User: The binder covers a mostly helical patch, with adjoining loops, on a DUF5615 family PIN-like protein from the Terrabacteria group.

Target: MRFLVDEHIPLAVTRQLQRRYPQQVDVVRVVEVGLKGAADPAVLAWAAEQNRILITRDKATITRFAYERVAQGLAMPGVITLTRQLAILQELALIVECGVPEDLRGAVYFIP

Starting antibody Fv, each chain numbered sequentially: VH: QVQLVQSGAEVKKPGSSVKVSCKASGGSISNFPISWVRQAPGQGLEWMGGIYPPIGFPNYAQKFQGRVTITADESSAYMELSSLRSEDTAVYYCATVDPKDDSGYFAYWGQGTLVTVSS VL: DIQMTQSPSTLSASVGDRVTITCRASQNIYSSLAWYQQKPGKAPNLLIYKASTLQTGVPSRFSGSGSGTEFTLTISSLQPDDLATYYCQQQFDTPTFGQGTKVEVK

The predicted pose of the binder on its target:
């Protein structure tokens, strides 16, 4: 699974996830690819171009733009939105272990 | 293989509306984004808008905002264009992406529907 | 919206010629570009997606190249069946098409 992770996900979580699943997980962060402060449509377009699932805490705005891309027939590899402050690594680990890349394509997955 | 079948050609007067249908062979479009693209005689291709039926609300190109309505039911997508003018004379296509995912490009097209607007 | 500009508008070539069509995007679209072939009275057919990947069933004489803002469709040896209008289309954001390039036999 290839991810793009926004700044609101702790760096330690991304490092732990990548260390725990070195053969299954490839993570880059928004700041590492020059997207710091970019609007949601630009972030989604880049994620789609790079075939990366976006991991973010933005629930409402990102969901609308993600599904607008799908309605336009554009690529949308998936979005995972996390609302909890705790257990982020455990939730993402479950997603990686369950192996659902096809289930995420064209969808926004909410982790409450 | 996805096959898209469109409704037949139409002749319309200026100021009226036209509604074109698009159906996937084998029945259901409920998990497919459907886009509408038109082509005036001797002209290029122009994306008008699209819909992703599970979400249910469409997205429109700015040029057509306010005149186009795109809807879907379980078996078909529809494009309605109102306040028709002579420059709306075109072939109207529906198109979708490969359901196997990776293209994200218009891999399947309907046969086209000629709409002629004349006084 | 991202503007797509094709050149040339019309191209005359002989069977066997190498044909090159260019497409320019008004901003960086990375590799999010498709090429379509359209024959008279028919719907467009997808030839190439992601700038350089051939769609299944497309002859190997077709190739695509480029990234960023400059893209090229090449037909290595023009065949009679290749007489058509060719369109580029970006799929990075809201879909937009180039104006088209009509390929005619000399």
């Amino acid at each position: 699974m290839r991810f793009l992770v926004d700044e609101h996900i702790p760096l330690a979580v991304t490092r732990q996830l990548q260390r725990r699943y070195p053969q299954q997980v490839d993570v880059v962060r928004v700041v590492e690819v020059g997207l710091k402060g970019a609007a949601d449509p630009a972030v989604l377009a880049w994620a789609a171009e790079q075939n990366r699932i976006l991991i973010t805490r933005d629930k409402a705005t990102i969901t609308r733009f993600a599904y607008e891309r799908v309605a336009q027939g554009l690529a949308m590899p998936g979005v995972i939105t996390l609302t909890r402050q705790l257990a982020i690594l455990q939730e993402l680990a479950l997603i990686v272990e369950c192996g659902v890349p096809e289930d995420l394509r064209g969808a926004v997955y909410f982790i409450p | 293989q996805v096959q898209l079948v469109q409704s037949g050609a139409e002749v319309k007067k200026p100021g009226s509306s036209v509604k074109v249908s698009c159906k996937a062979s084998g029945g259901s479009i409920s998990n497919f984004p459907i886009s509408w693209v038109r082509q005036a005689p001797g002209q290029g291709l122009e994306w008008m808008g699209g819909i992703y039926p599970p979400i249910g609300f469409p997205n429109y190109a700015q040029k057509f905002q306010g005149r186009v309505t795109i809807t879907a039911d379980e078996s078909s997508a529809y494009m309605e264009l109102s306040s028709l003018r002579s420059e709306d004379t075109a072939v109207y296509y529906c198109a979708t992406v490969d359901p196997k995912d990776d293209s994200g490009y218009f891999a399947y097209w309907g046969q086209g529907t000629l709409v002629t607007v004349s006084s | 919206d991202i503007q797509m500009t094709q050149s040339p508008s019309t191209l005359s070539a002989s069977v066997g010629d190498r044909v090159t069509i260019t497409c320019r995007a008004s901003q960086n679209i990375y590799s999010s570009l498709a090429w379509y072939q359209q024959k008279p009275g028919k719907a467009p057919n997808l030839l190439i997606y992601k700038a350089s990947t051939l769609q299944t069933g497309v002859p190997s004489r077709f190739s695509g190249s480029g990234s960023g803002t400059e893209f090229t469709l090449t037909i290595s040896s023009l065949q009679p069946d290749d007489l058509a209008t060719y369109y580029c289309q970006q799929q990075f954001d809201t879909p937009t098409f180039g104006q088209g390039t009509k390929v005619e036999v000399k």

How do they meet?

Expert: VH lies over the target's Tyr67 to Gly73 and reaches Arg105, while VL covers Ala45, Trp46, Glu49, Arg69 and Gln72 to Leu74. Every structure and binding effect here is computed, not measured.

User: What does the first trial do, with histidine in place of both VH Gly104 and VL Ile29?

Expert: Predicted affinity is about unchanged, so neither is kept. His104 rests against the target's Leu74 and Ala75, which glycine only grazes, without evident benefit. Position 29 stays peripheral.

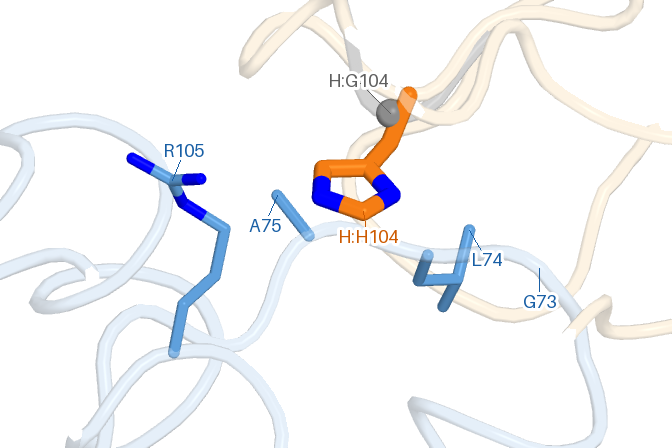
Histidine in place of VH Gly104 near target Leu74 and Ala75, with the old residue gray, the new orange and the target blue. The close-ups each come from a single predicted structure, whose polar contacts are dashed; the text counts only contacts that most of the models share.

User: And tyrosine in place of VH Asp102, with serine in place of VL Asp93?

Expert: This is predicted to strengthen binding and becomes the best design so far. In CDR-H3, a salt bridge to target Arg105 gives way to ring packing, while position 93 remains marginal. Shedding acids near an acidic patch may help, but either mutation could be responsible.

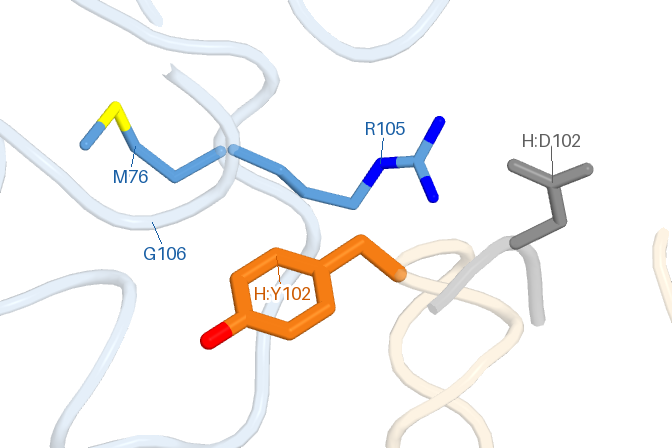
Tyrosine in place of VH Asp102, near target Arg105.

User: Serine in place of VH Gly50 and proline in place of VH Ala107?

Expert: Predicted affinity falls. Ser50 hydrogen-bonds to the backbone of target Ala71, but VH Ile51 loses its own backbone bond there, and VL Pro95 leaves target Leu74. Pro107 has no lasting contact.

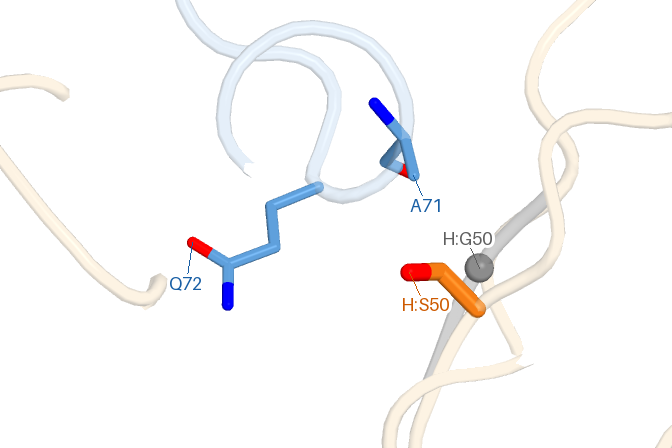
Serine in place of VH Gly50, near target Ala71.

User: Aspartate in place of VH Gly50 and valine in place of VL Thr94?

Expert: Predicted affinity falls sharply, with no reliable binding pose. Valine cannot make threonine's hydrogen bond to target Gln72, and aspartate may bury a charge beside Ala71.

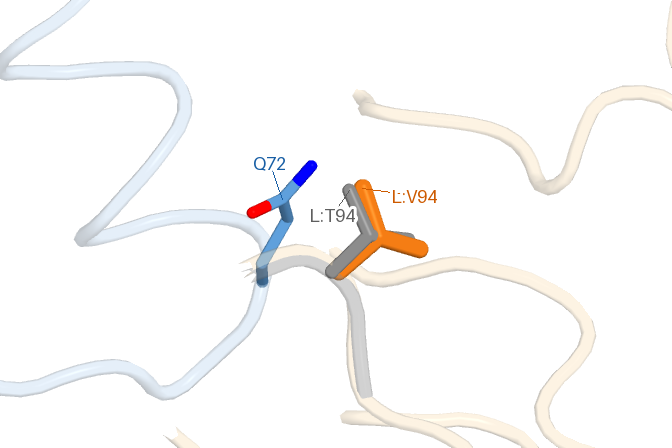
Valine in place of VL Thr94, overlaid on the earlier pose by target Gln72.

User: In VH, what about glutamine in place of Ser35, serine in place of Ile51 and valine in place of Asn59?

Expert: The design is predicted to bind more tightly, and all three carry forward. The longer Gln35 reaches the backbone of target Ala71 with a hydrogen bond and lies against Gln72. Ser51 keeps the backbone bond to Ala71. Val59 gives up a hydrogen bond to Gln72 but packs against it and Glu68, which VH Phe57 now meets too.

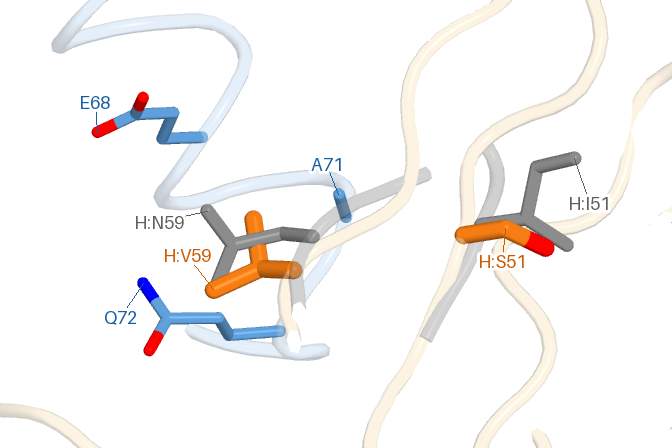
Valine in place of VH Asn59 and serine in place of VH Ile51, near target Glu68, Ala71 and Gln72.

User: Phenylalanine in place of VH Ile34, leucine in place of VH Val59 and asparagine in place of VL Ser31?

Expert: Predicted affinity is far lower. Leu59 adds contact with target Ala71 and Asn31 adds bonding to Glu49, so the contacts don't explain the drop. Phe34 hardly meets the target and may strain the VH core.

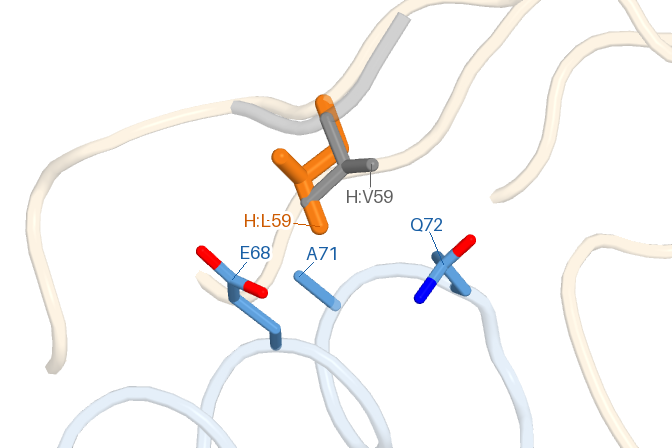
Leucine in place of VH Val59, near target Glu68, Ala71 and Gln72.

User: Leucine in place of VH Ile34, aspartate in place of VL Lys50 and alanine in place of VL Ser93?

Expert: These are predicted to weaken binding. None of these positions touches the target firmly before or after, leaving the cause unclear.

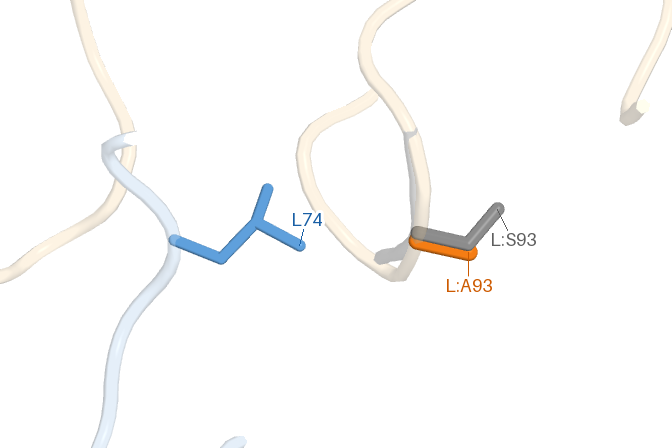
Alanine in place of VL Ser93, near target Leu74.

User: Aspartate in place of VH Tyr102 and glutamate in place of VH Gly104?

Expert: Predicted affinity drops steeply, and the pose becomes uncertain. Tyrosine's packing against target Arg105 and Gly106 is forfeited. Since the starting design accommodates Asp102, the likelier disruption is Glu104's charge beside the target's nonpolar Leu74 and Ala75.

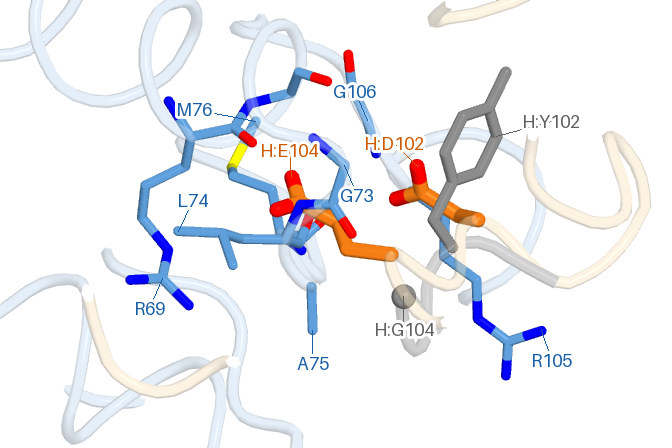
Aspartate in place of VH Tyr102 and glutamate in place of VH Gly104, overlaid on the earlier pose near target Leu74 and Arg105.

User: In VL, leucine in place of Ser31 and glutamine in place of Phe92?

Expert: The variant is predicted to bind more weakly. Position 31 loses its backbone bond to target Glu49. Gln92 loses phenylalanine's packing against Ala45 and its backbone bond to Arg69, suggesting that a ring helps seat CDR-L3.

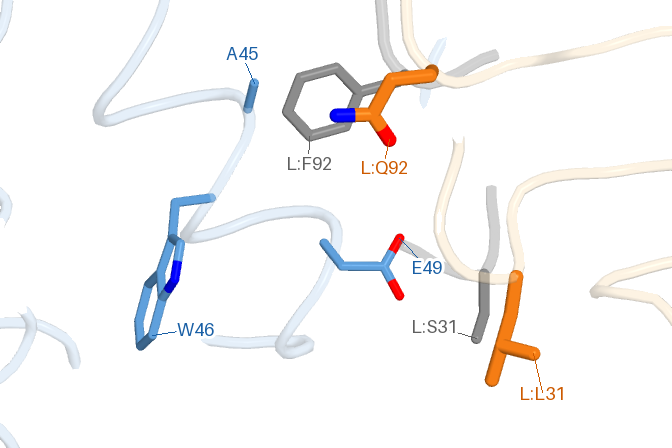
Glutamine in place of VL Phe92 and leucine in place of VL Ser31, near target Ala45 and Glu49.

User: Tyrosine in place of VH Ser51, leucine in place of VH Tyr52 and threonine in place of VL Ser32?

Expert: Predicted affinity is lower. The VH positions keep their contacts with target Val70 and Ala71. Thr32 touches Glu49 without serine's hydrogen bond, a possible cause.

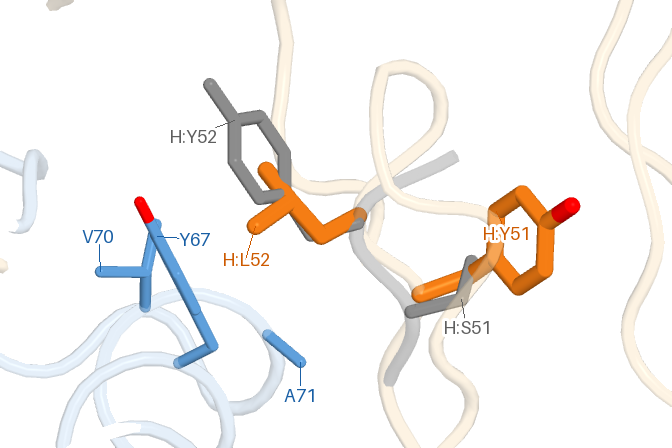
Leucine in place of VH Tyr52 and tyrosine in place of VH Ser51, near target Val70 and Ala71.

User: Alanine in place of VH Val97, threonine in place of VH Tyr102 and serine in place of VL Tyr30?

Expert: Together they are predicted to weaken binding. Ala97 no longer reaches target Gly73, and Thr102 keeps Arg105 but loses Gly106. Ser30 still meets Glu49. Smaller side chains probably cover less surface.

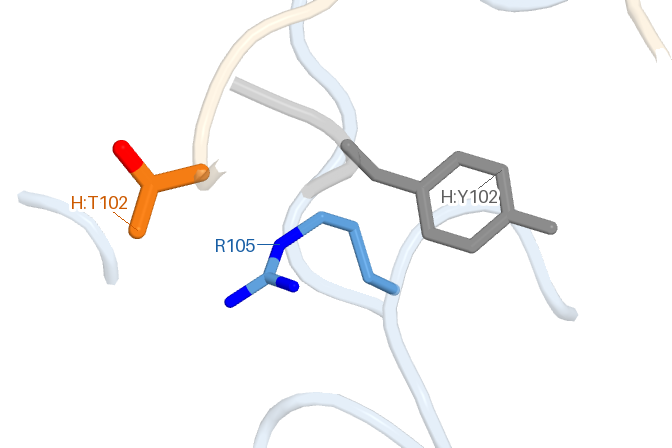
Threonine in place of VH Tyr102 by target Arg105, with the old binder overlaid on the new pose.

User: Tyrosine in place of VH Pro33, valine in place of VH Gly50 and lysine in place of VL Phe92?

Expert: Predicted affinity is much lower, without a dependable pose. The larger VH residues may crowd target Val70 and Ala71, while lysine replaces the ring against Ala45 with a positive charge near Arg69.

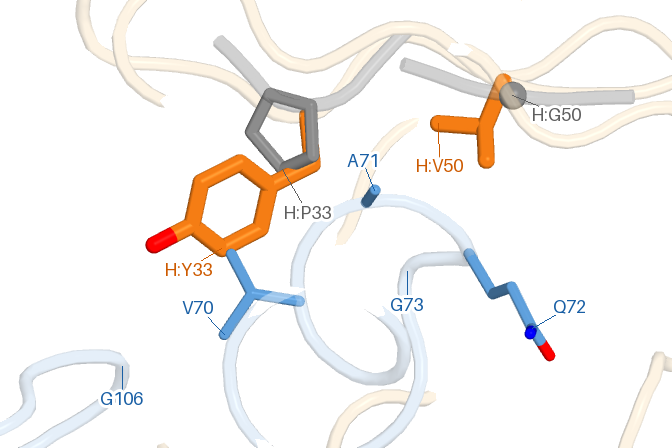
Tyrosine in place of VH Pro33 and valine in place of VH Gly50, near target Val70 and Ala71.

User: In VH, proline in place of Gly50, aspartate in place of Val59 and arginine in place of Ser103?

Expert: This is predicted to weaken binding greatly, and no convincing pose emerges. Asp59 would face target Glu68, a like charge, where valine packs. Proline could distort the strand beside Ala71, and arginine adds bulk near Ala75.

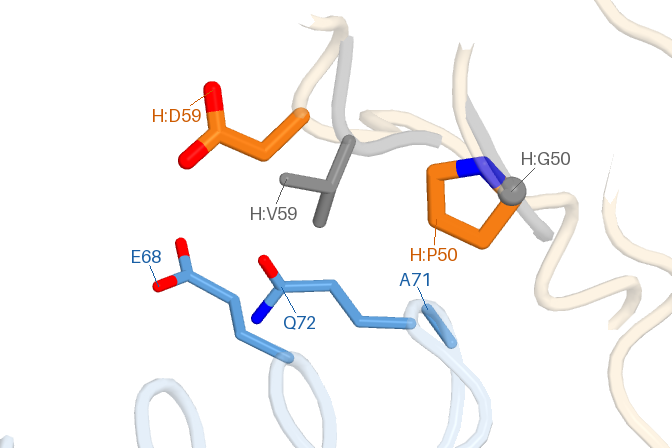
Aspartate in place of VH Val59 and proline in place of VH Gly50, overlaid on the earlier pose near target Glu68 and Ala71.

User: Alanine in place of VH Gly50, leucine in place of VH Phe57 and alanine in place of VL Ser93?

Expert: Predicted affinity falls. Leu57 loses the ring's packing against target Arg64, Tyr67 and Glu68, while Ala93 stays marginal. As with serine at 50, the backbone bond from VH position 51 to Ala71 disappears, hinting that even a methyl group crowds this spot.

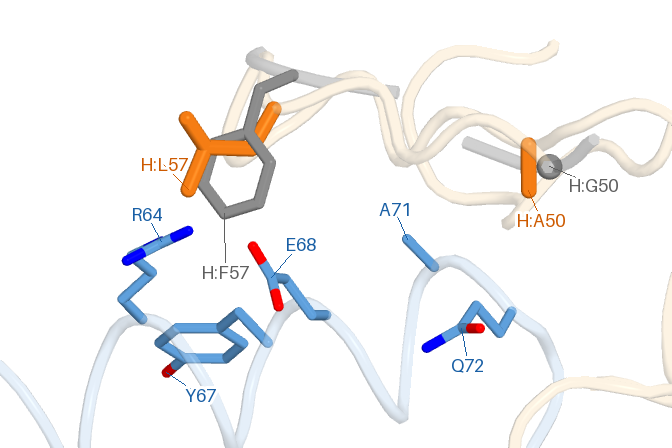
Leucine in place of VH Phe57 and alanine in place of VH Gly50, near target Arg64, Glu68 and Ala71.

User: In VL, alanine in place of Ile29 and leucine in place of Ser31?

Expert: Predicted affinity holds about level, so neither is adopted. Position 29 still only brushes target Glu49, and Leu31 keeps the backbone bond to it this time. That points toward Gln92 in the earlier trial containing Leu31.

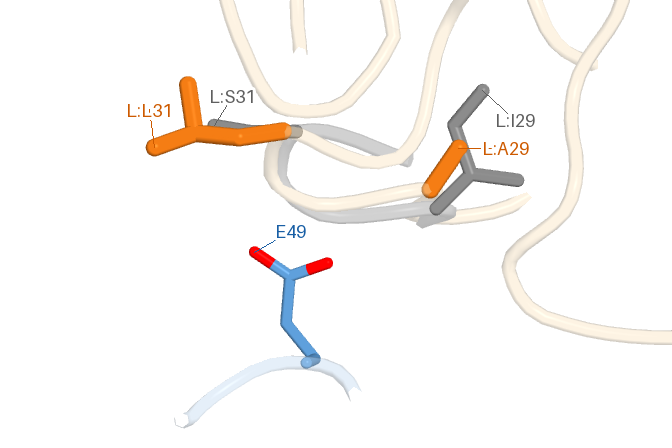
Leucine in place of VL Ser31 and alanine in place of VL Ile29, near target Glu49.

User: Arginine in place of VH Tyr102 and valine in place of VL Thr94?

Expert: Predicted affinity is much the same, and the best design so far stands. Arg102 lies against target Arg105 despite their like charges, and Val94 loses the hydrogen bond to Gln72. Valine's tolerance here implicates Asp50 in their earlier pairing.

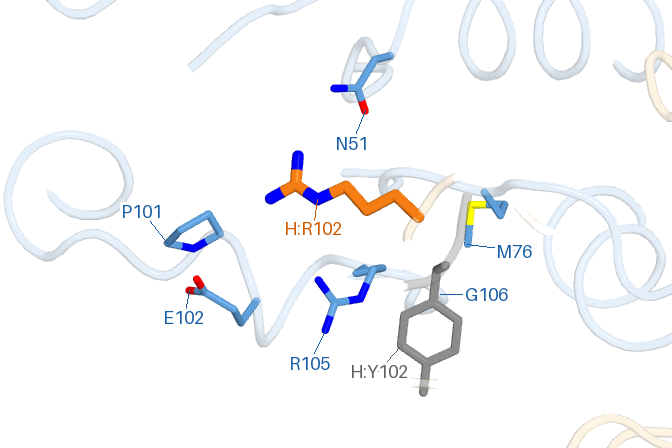
Arginine in place of VH Tyr102, near target Arg105.

User: In VH, proline in place of Ser51, leucine in place of Phe57 and isoleucine in place of Ser103?

Expert: The variant is predicted to bind far more weakly, with no trustworthy pose. Proline lacks an amide hydrogen and could disrupt the backbone pairing with target Ala71. Leu57 again removes a ring, and Ile103 adds bulk near Ala75.

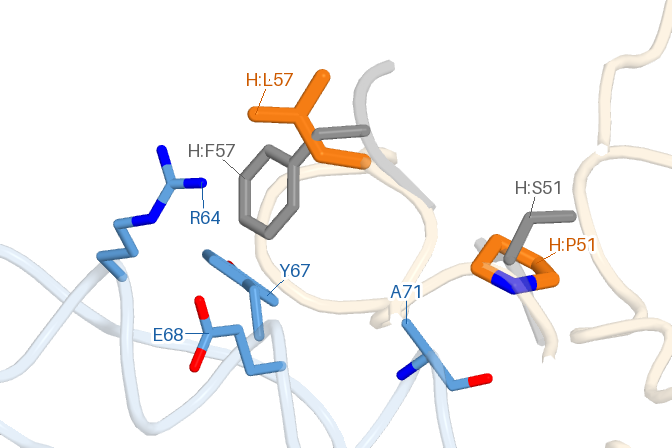
Leucine in place of VH Phe57 and proline in place of VH Ser51, overlaid on the earlier pose near target Glu68 and Ala71.

User: Glycine in place of VH Asp101, tyrosine in place of VH Phe106 and tryptophan in place of VL Phe92?

Expert: Predicted affinity rises, and all three are kept. Tyr106, with its added hydroxyl, hydrogen-bonds to the backbone of target Gln72 and covers Gly73, both only skimmed before. The broader Trp92 extends from Ala45 to Trp46 and Glu49, retaining the backbone bond to Arg69. Gly101 removes an acid and just brushes Arg105. Their separate shares are unknown.

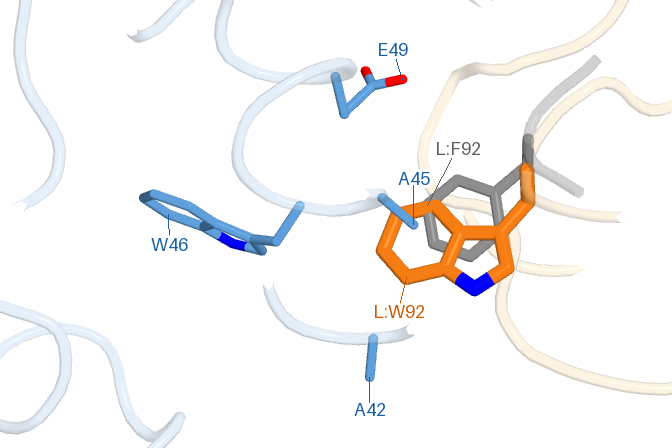
Tryptophan in place of VL Phe92, near target Ala45, Trp46 and Glu49.

User: Which design comes out best overall?

Expert: That one, with a confidently modelled interface and far higher predicted affinity than the start: VH: QVQLVQSGAEVKKPGSSVKVSCKASGGSISNFPIQWVRQAPGQGLEWMGGSYPPIGFPVYAQKFQGRVTITADESSAYMELSSLRSEDTAVYYCATVDPKGYSGYYAYWGQGTLVTVSS VL: DIQMTQSPSTLSASVGDRVTITCRASQNIYSSLAWYQQKPGKAPNLLIYKASTLQTGVPSRFSGSGSGTEFTLTISSLQPDDLATYYCQQQWSTPTFGQGTKVEVK

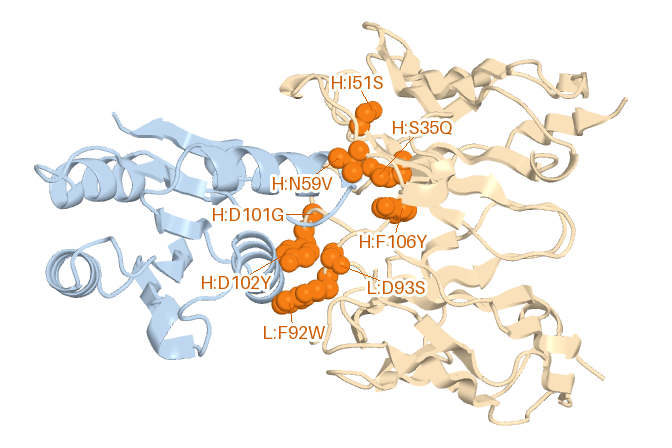
The final complex, target pale blue and binder pale orange, with side chains changed from the start as orange spheres.

User: What does this target want from a binder?

Expert: The predictions favor a close fit around target Ala71 to Gly73: backbone pairing from VH position 51, long hydrogen-bond donors at VH Gln35 and Tyr106, and nonpolar packing from VH Trp47, Val59 and Val97. They favor aromatic rings on the helices, with VH Phe57 against Arg64 and Glu68 and VL Trp92 against Ala45 and Trp46, plus VL Ser32's hydroxyl at Glu49.

They disfavor replacing VH Gly50, proline at VH 51, acids at VH 59 or 104, and losing the rings at VH 57 or VL 92. Because the mutations come in groups, each preference remains an inference.